Mutational analysis of a nanobody designed against an acyl carrier protein

The target was an acyl carrier protein from Alphaproteobacteria, or possibly one domain of it. The site comprised several helical segments, an acidic loop and the largely nonpolar C-terminal tail.

Target sequence: MSSLSNQVREILAQGQWLKRDLETLRDDADLYDAGLSSHDSVNLMLALEEAFDVEFPDALLKRRTFESIQAISSALSQLKIDAPVP

Starting nanobody (VHH) sequence: QLQLVESGGGLVQPGGSLRLSCEASGFIFSIQNMYWYRQAPGKQRELVAFILFIDETKYADSVKGRFTISRDNAKNTVYLQMNSLRPEDTAIYYCAKTGRLFRERYIYWGKGTPVTVSS

All structures and outcomes described here were computational predictions, and none was verified experimentally. Numbering is sequential along each chain, not by an antibody scheme, and residues belong to the binder unless assigned to the target. At the start, F53 in CDR2 sat among hydrophobic target side chains, CDR3 arginines faced target E49, D53 and E55, and the target's tail, I81 to P86, lay across CDR and framework residues. Each step was made on, and compared with, the best design so far, termed the current lead.

Step 1. F50L/L52T changed two CDR2 residues facing the tail: F50 lay against target I81, D82 and A83, and L52 against target I81. The variant was predicted to be a better binder than the starting design and became the current lead. L50 touched only target A83, and T52 kept target I81. K58 gained a salt bridge to target D82, R105 a hydrogen bond to that residue's backbone, and R45 a contact with target P86. The smaller side chains may have let the tail settle closer.

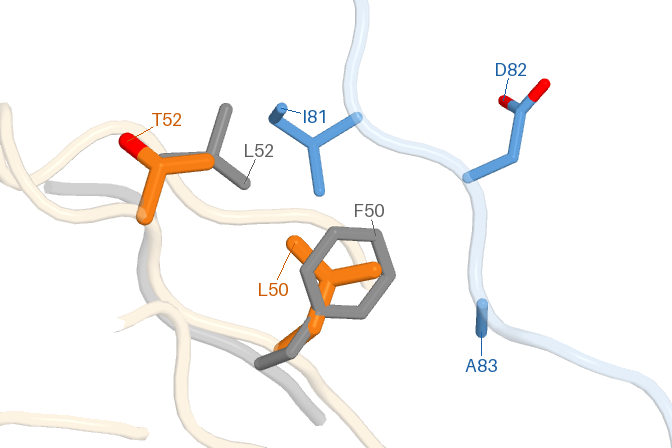
F50L/L52T is shown with old side chains in gray, new ones in orange, and target I81, D82 and A83 in blue. The close-ups each come from a single predicted structure, whose polar contacts are dashed; the text goes by what most predictions agree on, which may be fewer bonds.

Step 2. T98Y/L101K altered CDR3, where T98 hydrogen-bonded to target D53 and touched target P84, and L101 grazed target E50. With these mutations, modelled binding was severely compromised, and the lead was kept. No reliable pose emerged. Tyrosine may have been too large for position 98, although the lysine could also have contributed.

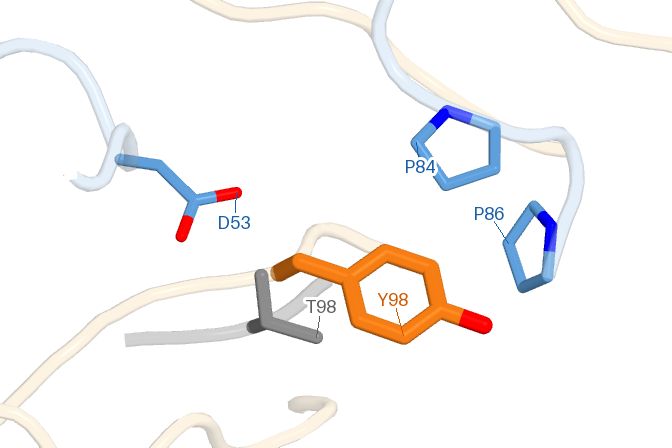
T98Y is shown with target D53, P84 and P86.

Step 3. I31A/R100I replaced I31 in CDR1, which touched target Q7, A51 and F52, and R100 in CDR3, which formed salt bridges with target D53 and E55 and hydrogen-bonded to the target V54 backbone. The pair reduced predicted binding and was dropped. A31 reached only target F52, while I100 lay against target D53 and V54 without the polar bonds. Losing a positive charge beside the acidic loop was one plausible cause, and thinner CDR1 packing another.

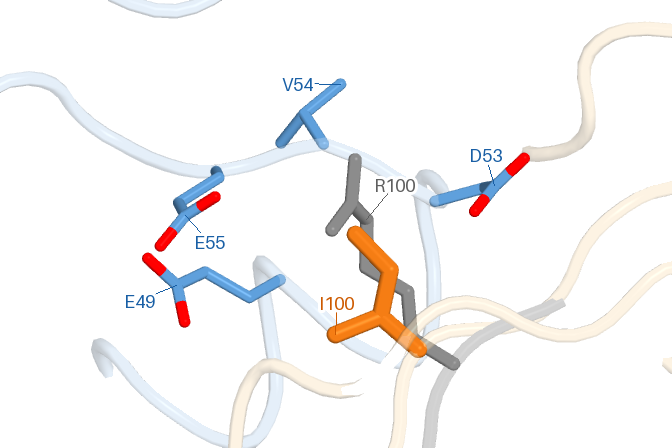
R100I is shown with target E49, D53, V54 and E55.

Step 4. I28T/T98V changed I28 in CDR1, which had no stable contact, and T98, which met target D53 and P84. The variant's computed affinity was higher than that of the current lead, and both mutations were carried forward. V98 rested on the same two target residues without the hydrogen bond, and T28 brushed target Q7. Valine, similar in shape to threonine but nonpolar, may have better suited the neighbouring proline ring, although its effect was not isolated.

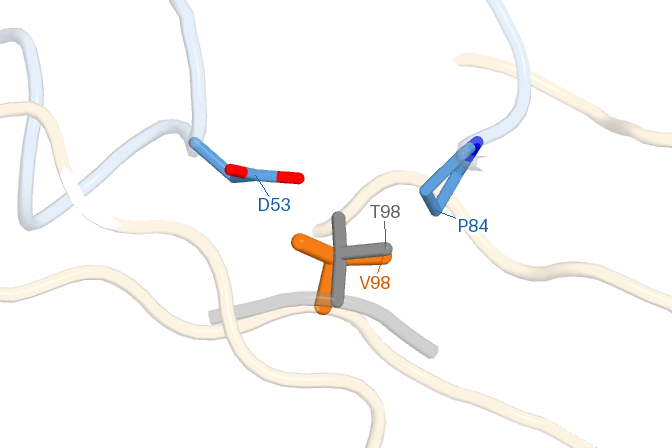
T98V is shown with target D53 and P84.

Step 5. N33H/L50K replaced N33 in CDR1, which hydrogen-bonded to the backbone of target F52 and D53 and touched target I81, and L50, which touched target A83. The variant was predicted to be a much poorer binder and was discarded. It could not be placed on the target with confidence. Histidine may have disrupted the backbone bonds, or lysine may have been ill suited to a nonpolar contact.

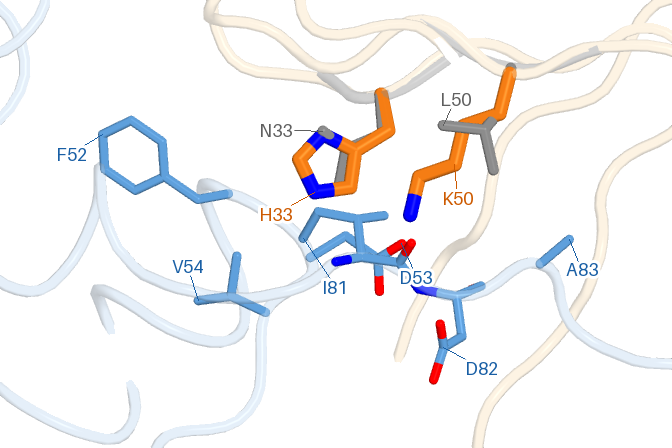
N33H/L50K is overlaid on the earlier pose, with target F52, D53, I81 and A83.

Step 6. Q32P/R103K changed Q32 in CDR1, hydrogen-bonded to the target A51 backbone, and R103 in CDR3, salt-bridged to target E49 and E55. With these mutations, binding was expected to improve, and the variant became the current lead. P32 made no stable contact and K103 only grazed target E55. F53 gained packing on target I81 and R100 on target D53, while I31 lost target A51 and F52. The contacts did not readily explain the gain, though proline may have stiffened CDR1 in a useful shape.

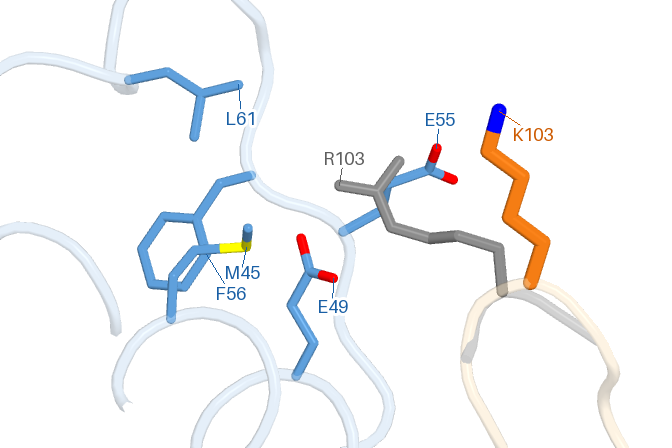
R103K is shown with target M45, E49, E55, F56 and L61.

Step 7. N33M/T52D replaced two residues touching target I81, of which N33 also hydrogen-bonded to the target F52 backbone. The pair sharply reduced predicted binding and was not kept. Both new residues still touched target I81, but M33 lacked the hydrogen bond. That loss, or a carboxylate placed against a hydrophobic residue of an acidic target, probably outweighed new bonds between S30 and target E10.

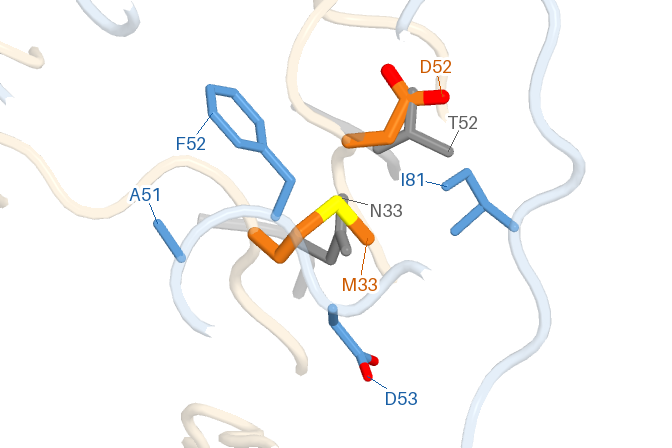
N33M/T52D is shown with target A51, F52, D53 and I81.

Step 8. Y35R/K58S changed Y35 in CDR1, which lay against target A83 and P84, and K58 in CDR2, which bonded to the target I81 backbone and paired with target D82. Computed affinity was far lower than that of the current lead, which was retained. No dependable pose was obtained. Removing an aromatic surface and a salt bridge together may have left the tail poorly held.

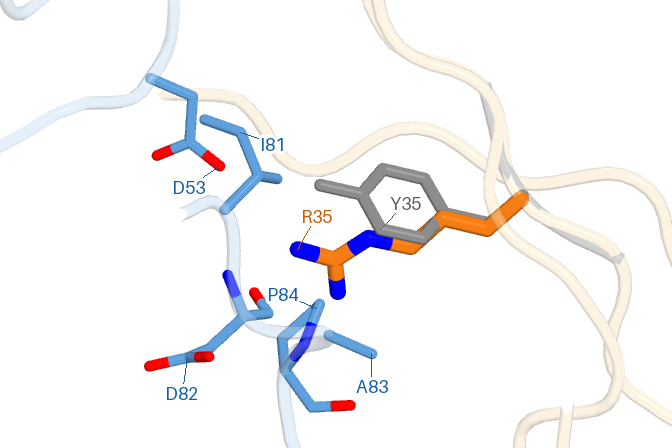
Y35R is overlaid on the earlier pose, with target D53 and I81 to P84.

Step 9. T28Q/I54H replaced T28, which had no persistent contact, and I54 in CDR2, which touched target S77. The variant was predicted to be a poorer binder and was set aside. Q28 remained free, H54 still touched target S77, and R100 gained a hydrogen bond to the target V54 backbone. These contacts did not account for the decline.

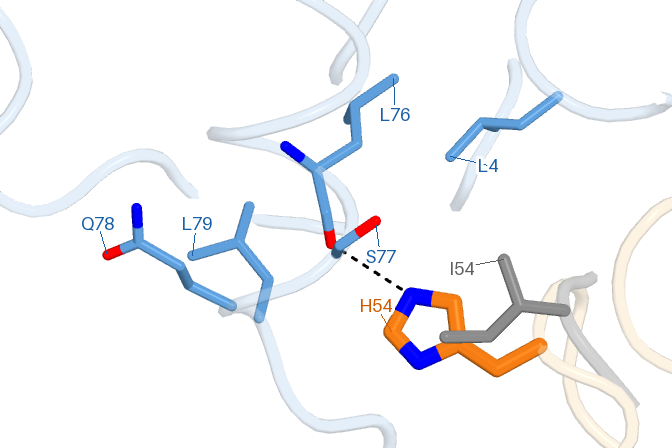
I54H is shown with target L4 and L76 to L79.

Step 10. F29Y/F53Y added hydroxyl groups to F29 in CDR1, which skimmed target Q7, E10 and I11, and to F53, which sat among target L4, F52, V54, L76 and I81. Modelled binding was essentially untouched, and the lead stayed. Y53 kept all five contacts and added hydrogen bonds to target Q7 and the target L76 backbone, while Y29 met target E10 and Q14. Contacts lost by I31, I54 and R100 may have offset these gains.

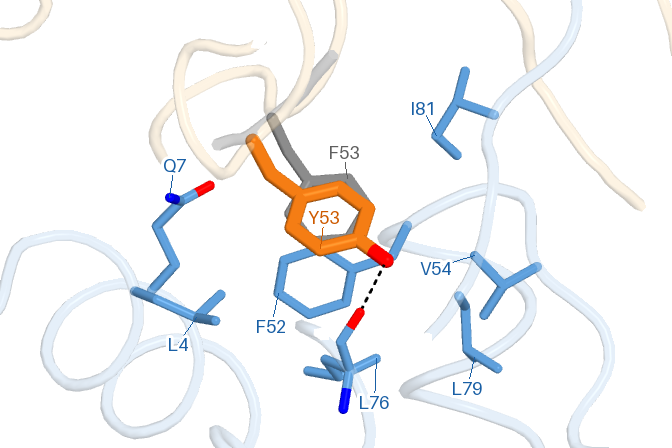
F53Y is shown with target L4, Q7, F52, V54, L76 and I81.

Step 11. T52L/V98T restored two starting residues in place of T52, which touched target I81, and V98, which touched target D53 and P84. The pair greatly reduced predicted binding and was rejected. L52 kept its contact and T98 regained its hydrogen bond to target D53, but K58 lost its salt bridge to target D82. Together with steps 1 and 4, this suggested a preference for a small residue at 52, a nonpolar one at 98, or both.

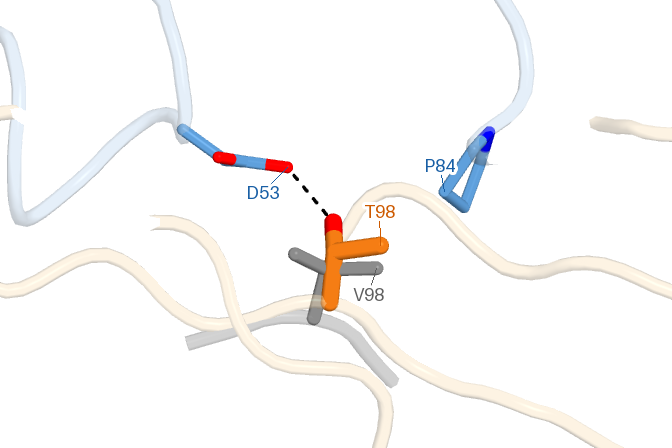
V98T is shown with target D53 and P84.

Step 12. T28S/N33S shortened T28, which had no steady partner, and N33, which engaged the target F52 backbone and target I81. The variant's expected affinity was much lower than that of the current lead, and it was dropped. S28 brushed target E10 and Q14, and S33 only grazed target F52 and I81. Serine was probably too short to reproduce the asparagine's hydrogen bond.

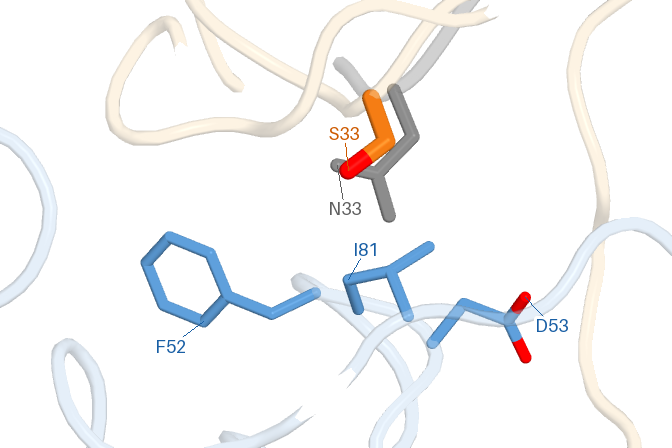
N33S is shown with target F52, D53 and I81.

Step 13. F53L/I107K replaced F53, in the hydrophobic pocket around target L4 and L76, and I107 in CDR3, which lay against target P84 and P86. The variant was predicted to be a far poorer binder and was not kept. Its position on the target was uncertain. Leucine may have underfilled the pocket, and lysine may have been a poor partner for the two proline rings.

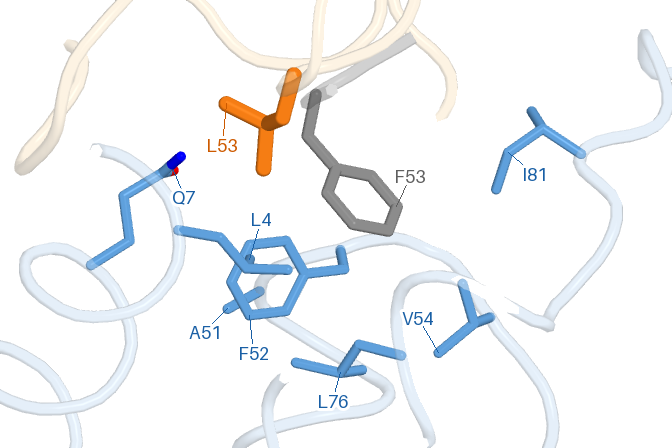
F53L is overlaid on the earlier pose, with target L4, F52, V54, L76 and I81.

Step 14. I31V/L50W changed I31, now touching target Q7, and L50, touching target A83. With these mutations, binding was expected to be badly compromised, and the lead was unchanged. V31 kept its contact, but W50 made only glancing contact with target I81 and A83, and K58 lost its salt bridge to target D82. That bridge had also been absent with F50, suggesting that a large ring here kept the tail from seating.

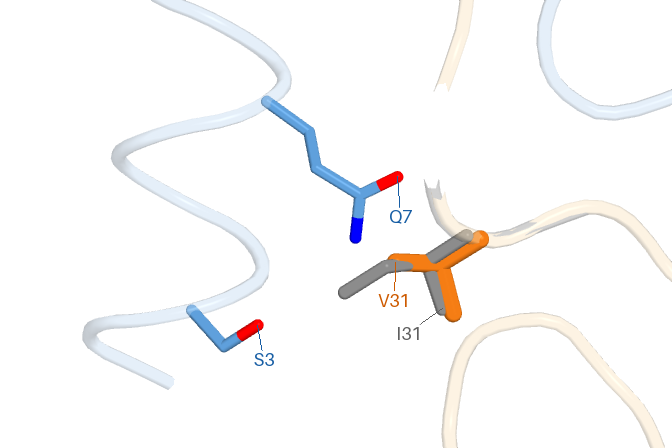
I31V is shown with target S3 and Q7.

Step 15. G99V/F102L altered CDR3, where G99 had no stable contact and F102 rested on target L46. The pair reduced modelled binding and was discarded. Neither new residue engaged the target consistently, and R100 lost contact with target E49. Leucine may have lacked the reach of the ring, or valine may have restricted a loop shape that glycine allowed.

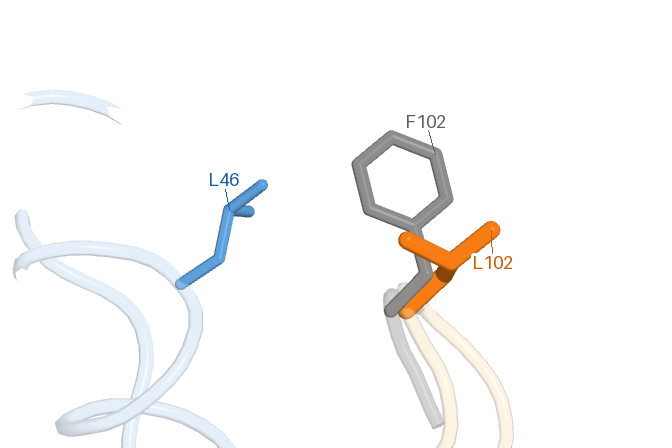
F102L is shown with target L46.

Step 16. F29I/N33I replaced F29, in light contact with target Q7, E10 and I11, and N33, which met the target F52 backbone and target I81. Predicted affinity was far lower than that of the current lead, which stood. The binder shifted, leaving I29 without a partner and I33 grazing target E50, A51 and D53, while Y35 and R45 lost contacts with the tail. As isoleucine cannot form a side-chain hydrogen bond, the shift was consistent with N33 helping to fix the binder's position.

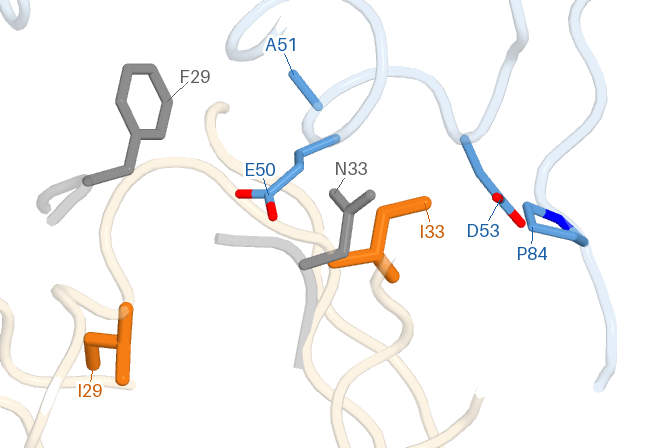
F29I/N33I is shown with target E50, A51, D53 and P84, the earlier binder overlaid on the new pose.

Step 17. I31H/Y35V changed I31, against target Q7, and Y35, against target A83 and P84. The variant was computed to be a much poorer binder and was rejected. No trustworthy pose was found. As in step 8, losing the tyrosine may have deprived the tail of support, although a second mutation was present both times.

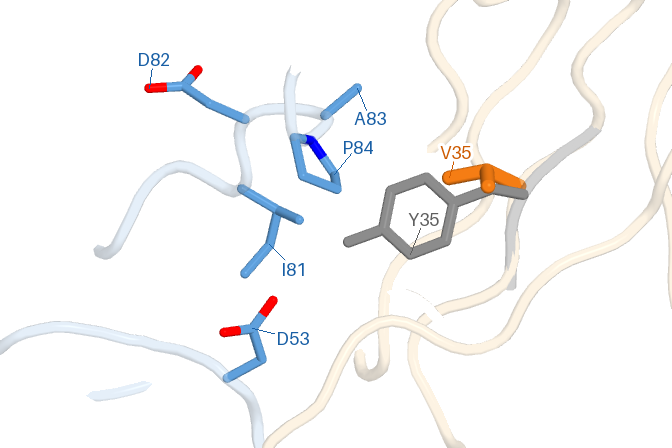
Y35V is overlaid on the earlier pose, with target D53 and I81 to P84.

Step 18. F102H/R105D replaced F102, on target L46, and R105 in CDR3, which formed a salt bridge with target D53, bonded to the target D82 backbone and touched target P84. With this pair, predicted binding was compromised, and the lead was retained. Neither new residue held a stable contact. Aspartate was probably repelled by the acidic surface, and the more polar histidine may have suited target L46 less well.

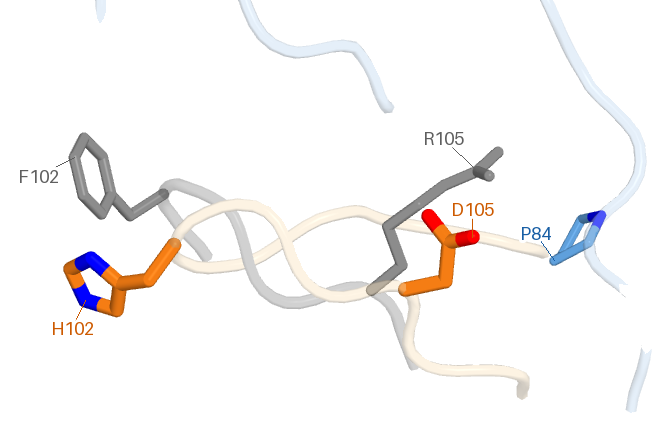
F102H/R105D is shown with target P84, the earlier binder overlaid on the new pose.

Step 19. I31L/F53L changed I31, against target Q7, and F53, among target L4, F52, V54, L76 and I81. The pair strongly reduced computed binding and was dropped. L31 had no steady partner, L53 reached only target Q7 and F52, and N33, L50 and I54 each lost packing. Alongside steps 10 and 13, this suggested that the pocket preferred an aromatic ring.

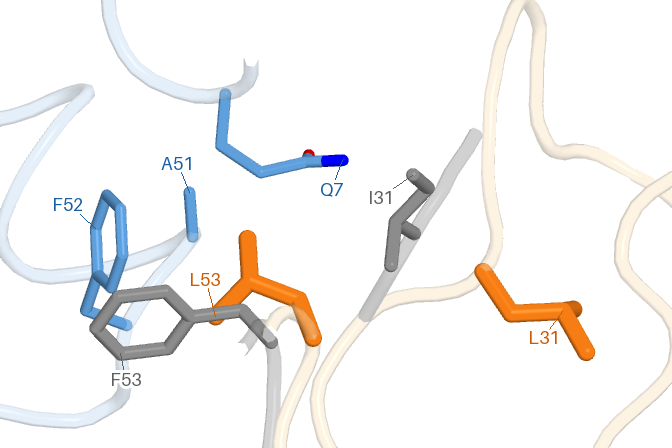
I31L/F53L is shown with target Q7, A51 and F52, the earlier binder overlaid on the new pose.

The best design overall was the lead from step 6, carrying I28T/Q32P/F50L/L52T/T98V/R103K. It was predicted to bind far better than the starting nanobody, and its interface was modelled with confidence.

Final sequence: QLQLVESGGGLVQPGGSLRLSCEASGFTFSIPNMYWYRQAPGKQRELVALITFIDETKYADSVKGRFTISRDNAKNTVYLQMNSLRPEDTAIYYCAKVGRLFKERYIYWGKGTPVTVSS

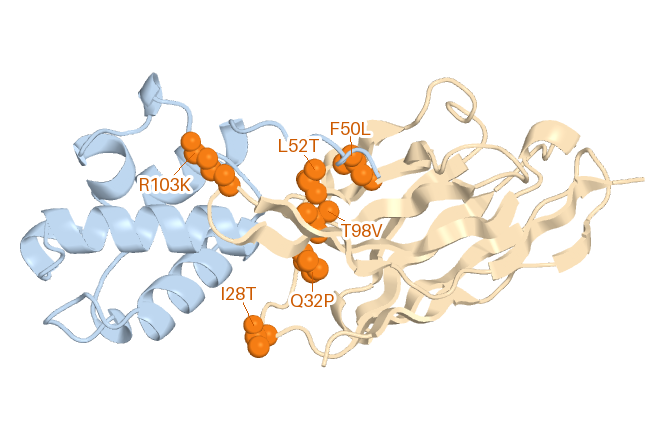
The final complex is shown with the target in pale blue, the binder in pale orange, and side chains that differ from the start as orange spheres.

Because all mutations came in pairs, preferences at single positions remained inferences. The predictions favored an aromatic residue at 53, phenylalanine or tyrosine, in the pocket formed by target L4, F52, V54, L76 and I81, and asparagine at 33 to bond with the target F52 backbone. For the target's tail, they favored a mostly nonpolar surface built from Y35, Y37, L47, I107 and W109, with modestly sized side chains at 50, 52 and 98 (leucine, threonine and valine). They also favored K58 opposite target D82, R100 and R105 opposite target D53, and F102 against target L46, whereas the salt bridges of R103 appeared dispensable.

The predictions disfavored variants that replaced N33 or Y35, put leucine at 53, placed bulky rings at 50 or 98, introduced charge at 50, 52 or 107, or removed the positive charge at 58, 100 or 105. Overall, a close fit to the pocket and tail, secured by a few well-placed polar bonds, seemed to matter more for predicted binding than adding further hydrogen bonds or salt bridges.